Nanobody edits against the major allergen Pru ar 1

The starting design is a nanobody (VHH) modelled against the major allergen Pru ar 1 from Hibiscus syriacus, where it sits across a β-strand and the neighbouring helix. Nobody has measured binding here: all structures and outcomes are computed predictions. Numbering is sequential along each chain, not by an antibody scheme.

Target sequence: MILGAVTYEFEVTSPISPARLFKALVFEADKLFPKAAPHAIKSVELEGDGGPGPSSRSTLLKHKVEGQDQDNLSYSYRVIEGGSLGEKLEKISFENKLVAAAAGEGTLVKSLMKFFTVADSTFTEDEIKEQIKRMDGVYKAVESYLLANPHVCN

Starting nanobody: QVQLVESGGGSVQAGGSLRLSCAASGQTFSLNNMGWFRQAPGKEREGVAALRRATGKTYYADSVKGRFTVSLDNAKNTVYLQMNSLKPEDTALYYCAAGRIAFGRGLDPSDYDYWGQGTQVTVSA

Backbone model:
Amino acid sequence: MILGAVTYEFEVTSPISPARLFKALVFEADKLFPKAAPHAIKSVELEGDGGPGPSSRSTLLKHKVEGQDQDNLSYSYRVIEGGSLGEKLEKISFENKLVAAAAGEGTLVKSLMKFFTVADSTFTEDEIKEQIKRMDGVYKAVESYLLANPHVCN
Amino acid sequence: QVQLVESGGGSVQAGGSLRLSCAASGQTFSLNNMGWFRQAPGKEREGVAALRRATGKTYYADSVKGRFTVSLDNAKNTVYLQMNSLKPEDTALYYCAAGRIAFGRGLDPSDYDYWGQGTQVTVSA
Repeated sequence: MILGAVTYEFEVTSPISPARLFKALVFEADKLFPKAAPHAIKSVELEGDGGPGPSSRSTLLKHKVEGQDQDNLSYSYRVIEGGSLGEKLEKISFENKLVAAAAGEGTLVKSLMKFFTVADSTFTEDEIKEQIKRMDGVYKAVESYLLANPHVCN
Repeated sequence: QVQLVESGGGSVQAGGSLRLSCAASGQTFSLNNMGWFRQAPGKEREGVAALRRATGKTYYADSVKGRFTVSLDNAKNTVYLQMNSLKPEDTALYYCAAGRIAFGRGLDPSDYDYWGQGTQVTVSA
């Protein structure tokens, strides 16, 4: 049986400018995410670089940034370790686009989340939303870090 | 860190109109989804109307579509619910809700982080 992705879209806003946020989430993610959210993120791998060595399974997340388009402020990444990966989920990926927020300064983050279930598993809408809320916690931690450290990613 | 205060509830005869207001205060910048919910005695809380702040898109429960209108005044951080052609089945405690993450249509109460105390709407036959 061929498993299709379960797709779910969500949006969040940030007071951080689009250019600064893109730099943080894409180009500096390997340095910044473990600093800002050490209880949620173990490591981030960037496209084109060698990743960390082999890792054991962990409740902490490992991310890999797989593609980016700086001109359009879009990028993709996937979870490579942690979360529900390996239990109900074979793969989890995100496709994000950053747009200037219409109300005031800041950024609207538009995210398309794809969950690839293991055969015969059910991944419910409640479970999807919980994963999204966990990821938003990481975004909030990065946002707080950037607000507290004005020179980072500027 | 966000407080929501509803107002505008009251009693009205069937066919009448009411306008509910919900003033948001505190750190409101990160709120992207705002909604109205209602709960009648003995029933579960249900979504009535929702608005995505970033895009202005609105969503309504089928039972109120065409009768109710949700809107937002960004300058006042106030969301409104205009309720027209009220029916006795609209009688309920109405809650304002706000959340950071905008999911789908915004009519699921579990998606919201902040809640008001509620304002009573009573529609007599």

In CDR3, binder Ile101 and Phe103 lie between the target's strand (Tyr8, Phe10, Val12) and helix (Lys129, Ile132, Lys133, Asp136), while binder Ala102 pairs backbones with target Glu11. Salt bridges join binder Arg100 to target Asp136 and Glu143, binder Asp108 and Asp111 to target Lys129, and CDR2's Arg52 to target Glu11. In CDR1, Phe29 rests on target Ser14 and Pro15. Each variant edits the incumbent, the best design so far.

1. Status of Asn32Lys, Ala54Ile and Ile101Asp: predicted affinity falls far below the incumbent's, and the model cannot place the binder reliably. Asp101 puts a charge where isoleucine met target Phe10, Val12 and Ile132, close to the acidic Asp136. That is a plausible cause, though the larger side chains at binder positions 32 and 54, near target Leu108, may contribute.

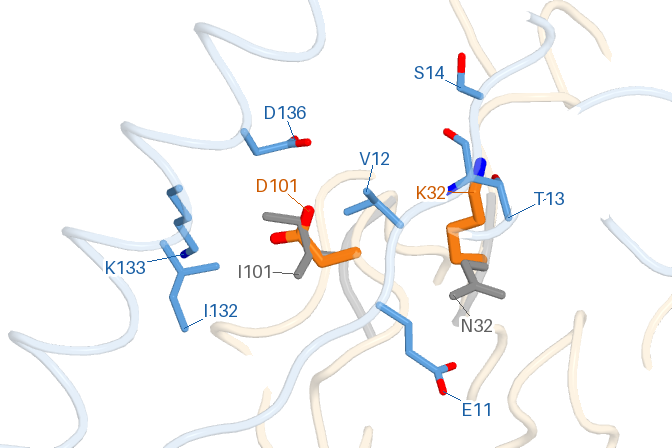
Ile101Asp and Asn32Lys laid onto the earlier design's pose, with old side chains gray, new ones orange and target residues, including Val12, Ile132 and Asp136, blue. These views use one predicted model apiece and draw its polar contacts as dashes; the discussion ignores those that don't recur across predictions.

2. Relative to the incumbent, Ala102Glu with Gly104Asp is predicted to bind worse. Binder Glu102 keeps the backbone hydrogen bond to target Glu11 but brings a negative charge beside it. Binder Asp104 gains contact and a backbone hydrogen bond with target Tyr8, which glycine only brushed. Repulsion may outweigh that gain.

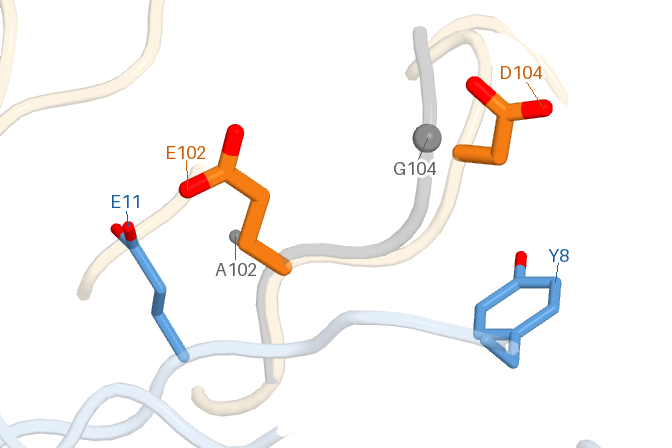
Ala102Glu and Gly104Asp beside target Tyr8 and Glu11.

3. Our model suggests that Thr55Lys, Arg100Leu and Ile101Arg together severely hinder recognition of the target, leaving no dependable pose. Binder Thr55 contributed little contact, but Leu100 cannot form arginine's salt bridges, and Arg101 brings a long, charged side chain to a largely hydrophobic site. Either could matter.

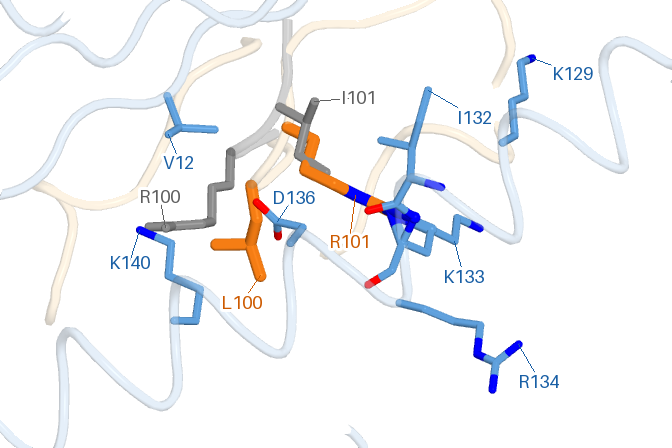
Ile101Arg and Arg100Leu near target Val12, Ile132, Asp136 and Lys140.

4. Bearing Ile101Val and Asp108Glu, the binder is expected to bind with about unchanged strength. Valine loses target Lys133 but still reaches Phe10, Val12, Ile132 and Asp136, so a smaller branched hydrophobe seems sufficient. Binder Glu108 gives up the salt bridge to target Lys129, while binder Asn32 gains a hydrogen bond to target Thr13. The incumbent stays.

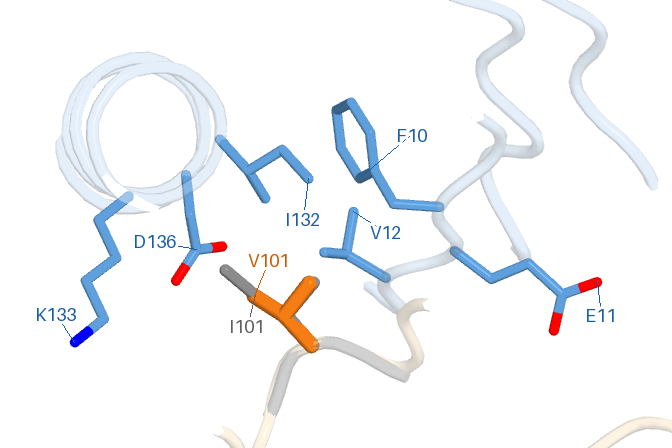
Ile101Val among target Phe10, Val12, Ile132 and Asp136.

5. Swapping in Arg100Tyr, Ile101Asn and Phe103Glu is predicted to give a far weaker binder, with no trustworthy placement. Binder positions 101 and 103 both turn polar where they covered target Phe10 and Ile132, and the salt bridges from position 100 go too. Losing the hydrophobic cover is a likely explanation, although no edit is isolated.

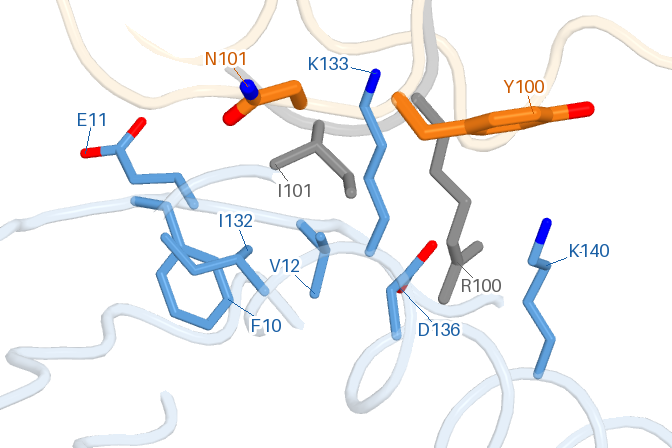
Arg100Tyr and Ile101Asn laid onto the earlier design's pose, near target Phe10, Ile132 and Asp136.

6. Status of Ser30Asn and Ile101Lys: computed affinity is greatly diminished, and the pose is uncertain. Binder Ser30 only grazed target Thr13, so suspicion falls on Lys101. Even with target Asp136 nearby, a positive charge appears to be a poor substitute for isoleucine's nonpolar contacts.

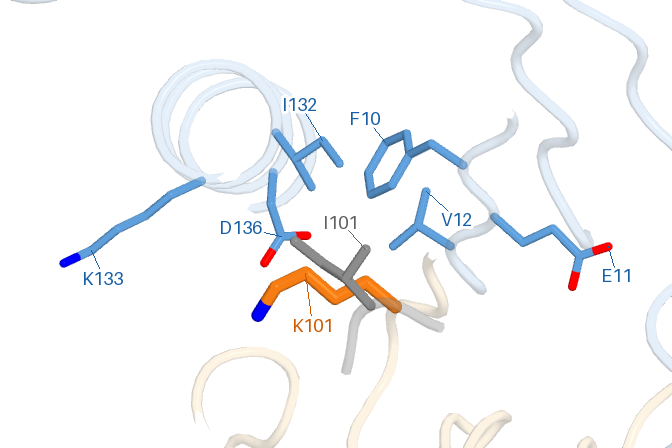
Ile101Lys among target Phe10, Val12, Ile132 and Asp136.

7. Relative to the incumbent, Ile101Val with Phe103Gln is predicted to bind about the same. Binder Gln103 keeps target Phe10 and Lys129 but loses Tyr8, Ile132 and Lys133, while valine holds most of isoleucine's contacts. Position 103 thus seems more tolerant of a neutral polar group than its aromatic contacts suggest. Neither edit is kept.

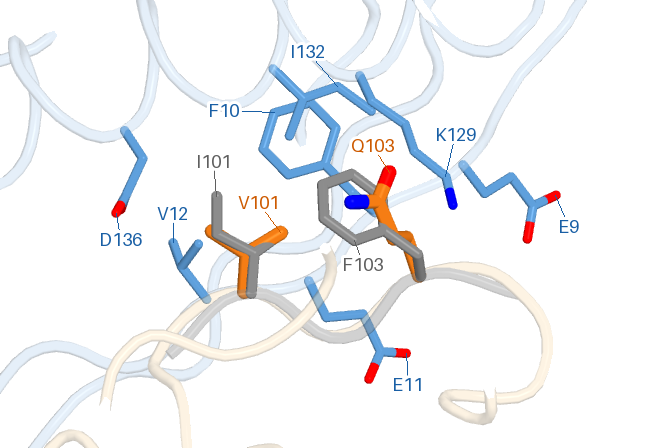
Ile101Val and Phe103Gln near target Phe10, Val12, Lys129 and Ile132.

8. Our model suggests that Arg53His with Arg100Trp leaves recognition essentially unaffected. Binder position 53 has no lasting target contact either way. Tryptophan gives up arginine's salt bridges and its hydrogen bond to the target Thr13 backbone. Binder Ser30 now hydrogen-bonds to target Thr13 and Glu143, which may compensate. The incumbent stays.

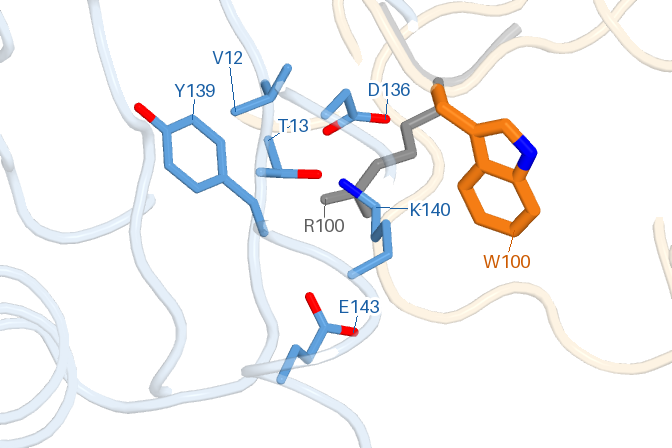
Arg100Trp near target Thr13, Asp136, Lys140 and Glu143.

9. Bearing Arg100Gln and Ile101His, the binder is expected to bind far less strongly, and the model settles on no credible complex. Since binder Arg100 has just proved replaceable, histidine is the likelier cause: its polar ring may fit badly between target Phe10, Val12 and Ile132.

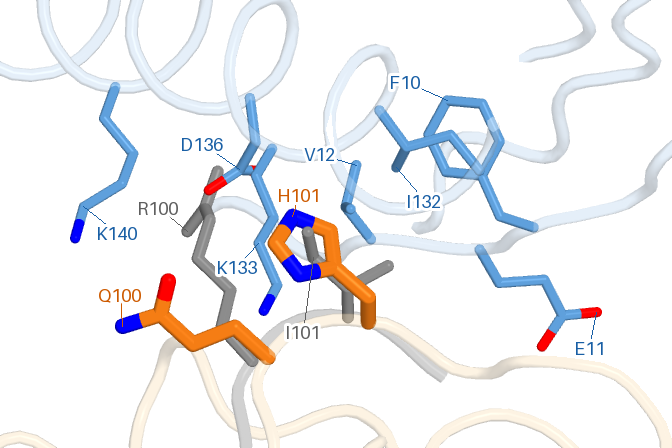
Ile101His and Arg100Gln near target Phe10, Val12, Ile132 and Asp136.

10. Swapping in Arg100Asp and Asp108Tyr leaves a roughly equal binder in the prediction. Both binder positions lose their salt bridges, and Asp100 faces the like charge of target Asp136. New links may offset this: binder Ser110 hydrogen-bonds to target Lys129, and binder Asp113 pairs with target Lys133. Neither edit is carried forward.

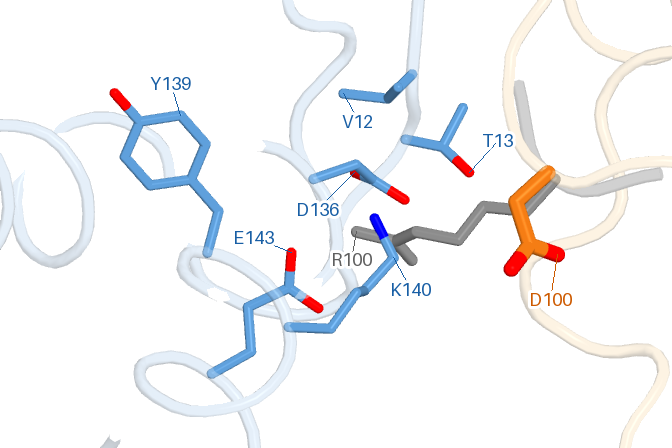
Arg100Asp near target Asp136, Lys140 and Glu143.

11. Status of Asn32Ser and Arg100Tyr: predicted affinity improves, and this becomes the incumbent. Where asparagine hardly met the strand, binder Ser32 touches target Val12 and hydrogen-bonds to the backbone and side chain of Thr13. Binder Tyr100 trades the salt bridges for contact with target Lys140. Binder Ser30 gains target Lys140 and Glu143, and binder Leu31 forms a backbone hydrogen bond with target Thr13. Together the edits appear to seat CDR1 more closely.

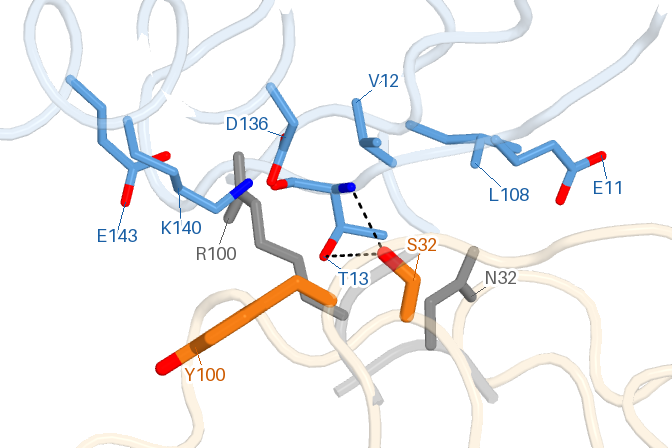
Arg100Tyr and Asn32Ser near target Val12, Thr13, Lys140 and Glu143.

12. Relative to the incumbent, Phe29Trp, Met34Leu and Arg53Ser are predicted to bind better, and all are kept. Binder Trp29 retains the contacts phenylalanine now makes with target Pro15 and Leu147, and its ring NH allows a hydrogen bond to target Glu143. Binder Leu34 stays clear of the target, and binder Ser53 just brushes target Thr13. The new bond may help, but the credit cannot be divided.

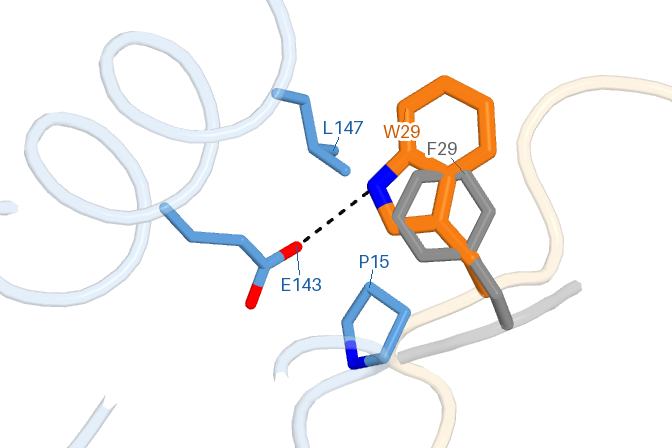
Phe29Trp beside target Pro15, Glu143 and Leu147.

13. Our model suggests that Ser30Pro with Asp108Ser hinders recognition. Proline, lacking both a hydroxyl and a backbone NH, still touches target Thr13 but loses serine's hydrogen bonds to Thr13 and Glu143 and its contact with Lys140. Binder Ser108 loses the salt bridge to target Lys129. Earlier variants tolerate that loss, which points toward the proline.

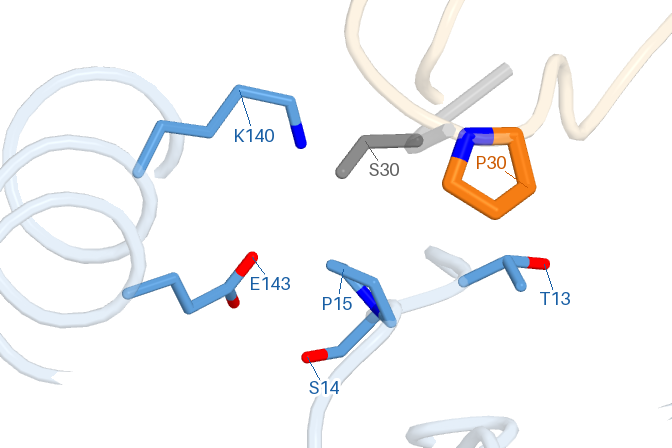
Ser30Pro near target Thr13, Lys140 and Glu143.

14. Bearing Ser32Asn and Arg52Thr, the binder is expected to bind much less strongly, with no reliable pose. The edits remove the binder hydroxyl that bonded to target Thr13 and the arginine that paired with target Glu11. Both grips lie on the same strand, and their separate costs are unknown.

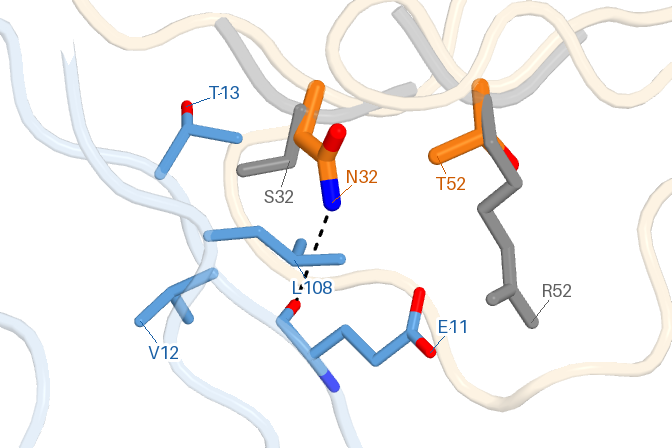
Ser32Asn and Arg52Thr near target Glu11, Val12 and Thr13.

15. Swapping in Leu31Tyr and Ser32Asn is predicted to give a far weaker binder. Both binder positions lose their hydrogen bonds to target Thr13, and Asn32 also loses target Val12, merely resting against Thr13. The larger side chains may keep CDR1 from lying close along the strand.

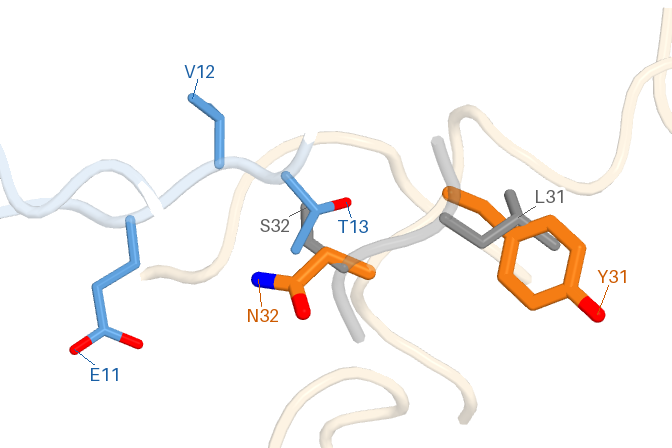
Ser32Asn and Leu31Tyr beside target Glu11, Val12 and Thr13.

16. Status of Trp29Ser and Ser32Thr: computed affinity improves, making this the incumbent. Binder Thr32 keeps serine's bonds to target Thr13 and contact with Val12, and adds contact with Glu11, plausibly through its extra methyl group. Binder Ser29 retains only target Pro15, so a large ring there appears dispensable. The gain comes even though binder Leu31 loses its bond to target Thr13 and binder Tyr100 loosens from target Lys140.

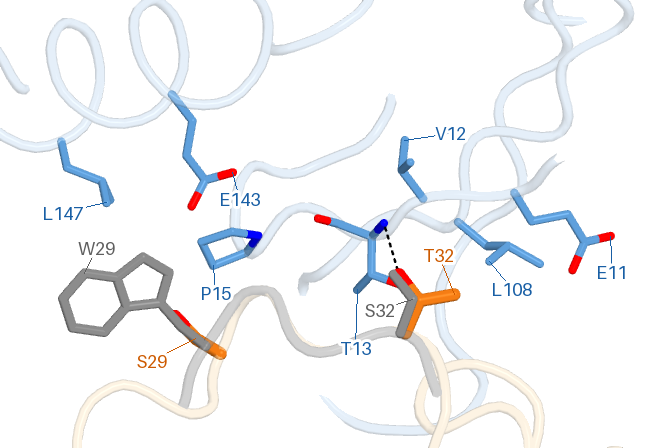
Ser32Thr and Trp29Ser near target Glu11, Val12, Thr13 and Pro15.

17. Relative to the incumbent, Thr32Asp with Phe103Arg is predicted to bind far worse, and its placement is unresolved. Aspartate replaces the binder's hydroxyl with a negative charge near target Glu11. Arginine puts a positive charge where the binder's ring met target Tyr8, Phe10, Lys129 and Ile132. Either mismatch could be responsible.

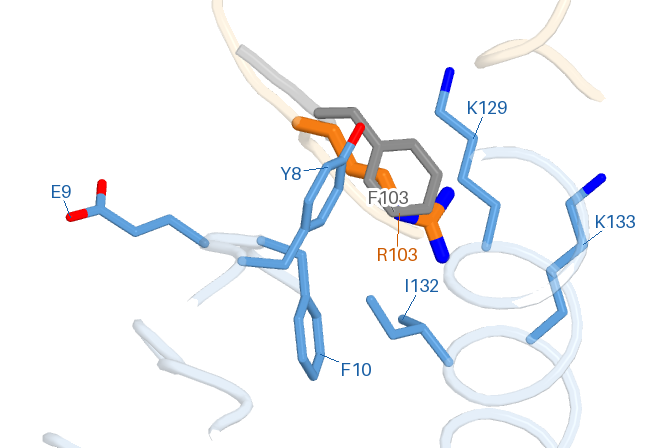
Phe103Arg laid onto the earlier design's pose, near target Tyr8, Phe10, Lys129 and Ile132.

18. Our model suggests that Ser29Phe with Tyr100Arg, both returns to starting residues, strongly hinders recognition. Binder Phe29 touches target Pro15 just as serine did. Unlike the loosely placed tyrosine, binder Arg100 forms salt bridges with target Asp136 and Glu143, but it sits close to the positive Lys140, which binder Ser30 no longer contacts. Repulsion may contribute, though the contacts do not fully explain so large a drop.

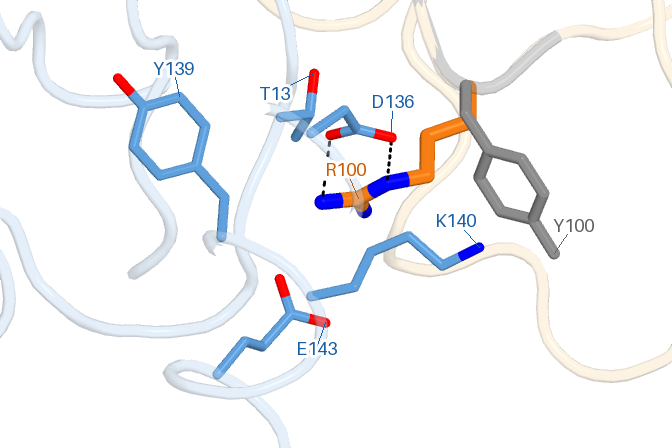
Tyr100Arg near target Asp136, Lys140 and Glu143.

The best design overall is variant 16, which has a confidently modelled interface and is predicted to bind far better than the start. It carries Phe29Ser, Asn32Thr, Met34Leu, Arg53Ser and Arg100Tyr.

Final nanobody: QVQLVESGGGSVQAGGSLRLSCAASGQTSSLTNLGWFRQAPGKEREGVAALRSATGKTYYADSVKGRFTVSLDNAKNTVYLQMNSLKPEDTALYYCAAGYIAFGRGLDPSDYDYWGQGTQVTVSA

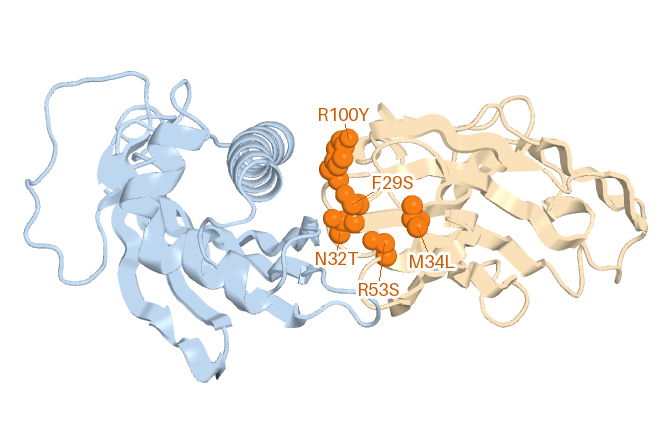
The whole final complex, with the target pale blue, the binder pale orange and side chains that differ from the start as orange spheres.

The predictions favor a binder that covers the hydrophobic patch between strand and helix while hydrogen-bonding along the strand. Binder position 101 wants a branched hydrophobe, isoleucine or valine, against target Phe10, Val12 and Ile132. Beside it, the favored design keeps Phe103, although glutamine is tolerated alongside Val101, and an uncharged Ala102 pairing backbones with target Glu11. In CDR1, the predictions favor small hydroxyl side chains: threonine or serine at 32 for target Thr13, and serine at 30 for target Glu143. Binder Arg52 and Asp111 retain salt bridges to target Glu11 and Lys129, whereas those from binder positions 100 and 108 appear dispensable, and tyrosine is the favored residue at 100.

Since the edits come in combinations, the cautions are inferences. The predictions argue against polar or charged residues at binder position 101, charges at 32 or 103, acids near target Glu11, proline at 30, and larger side chains at 31 and 32 once CDR1 lies against the strand.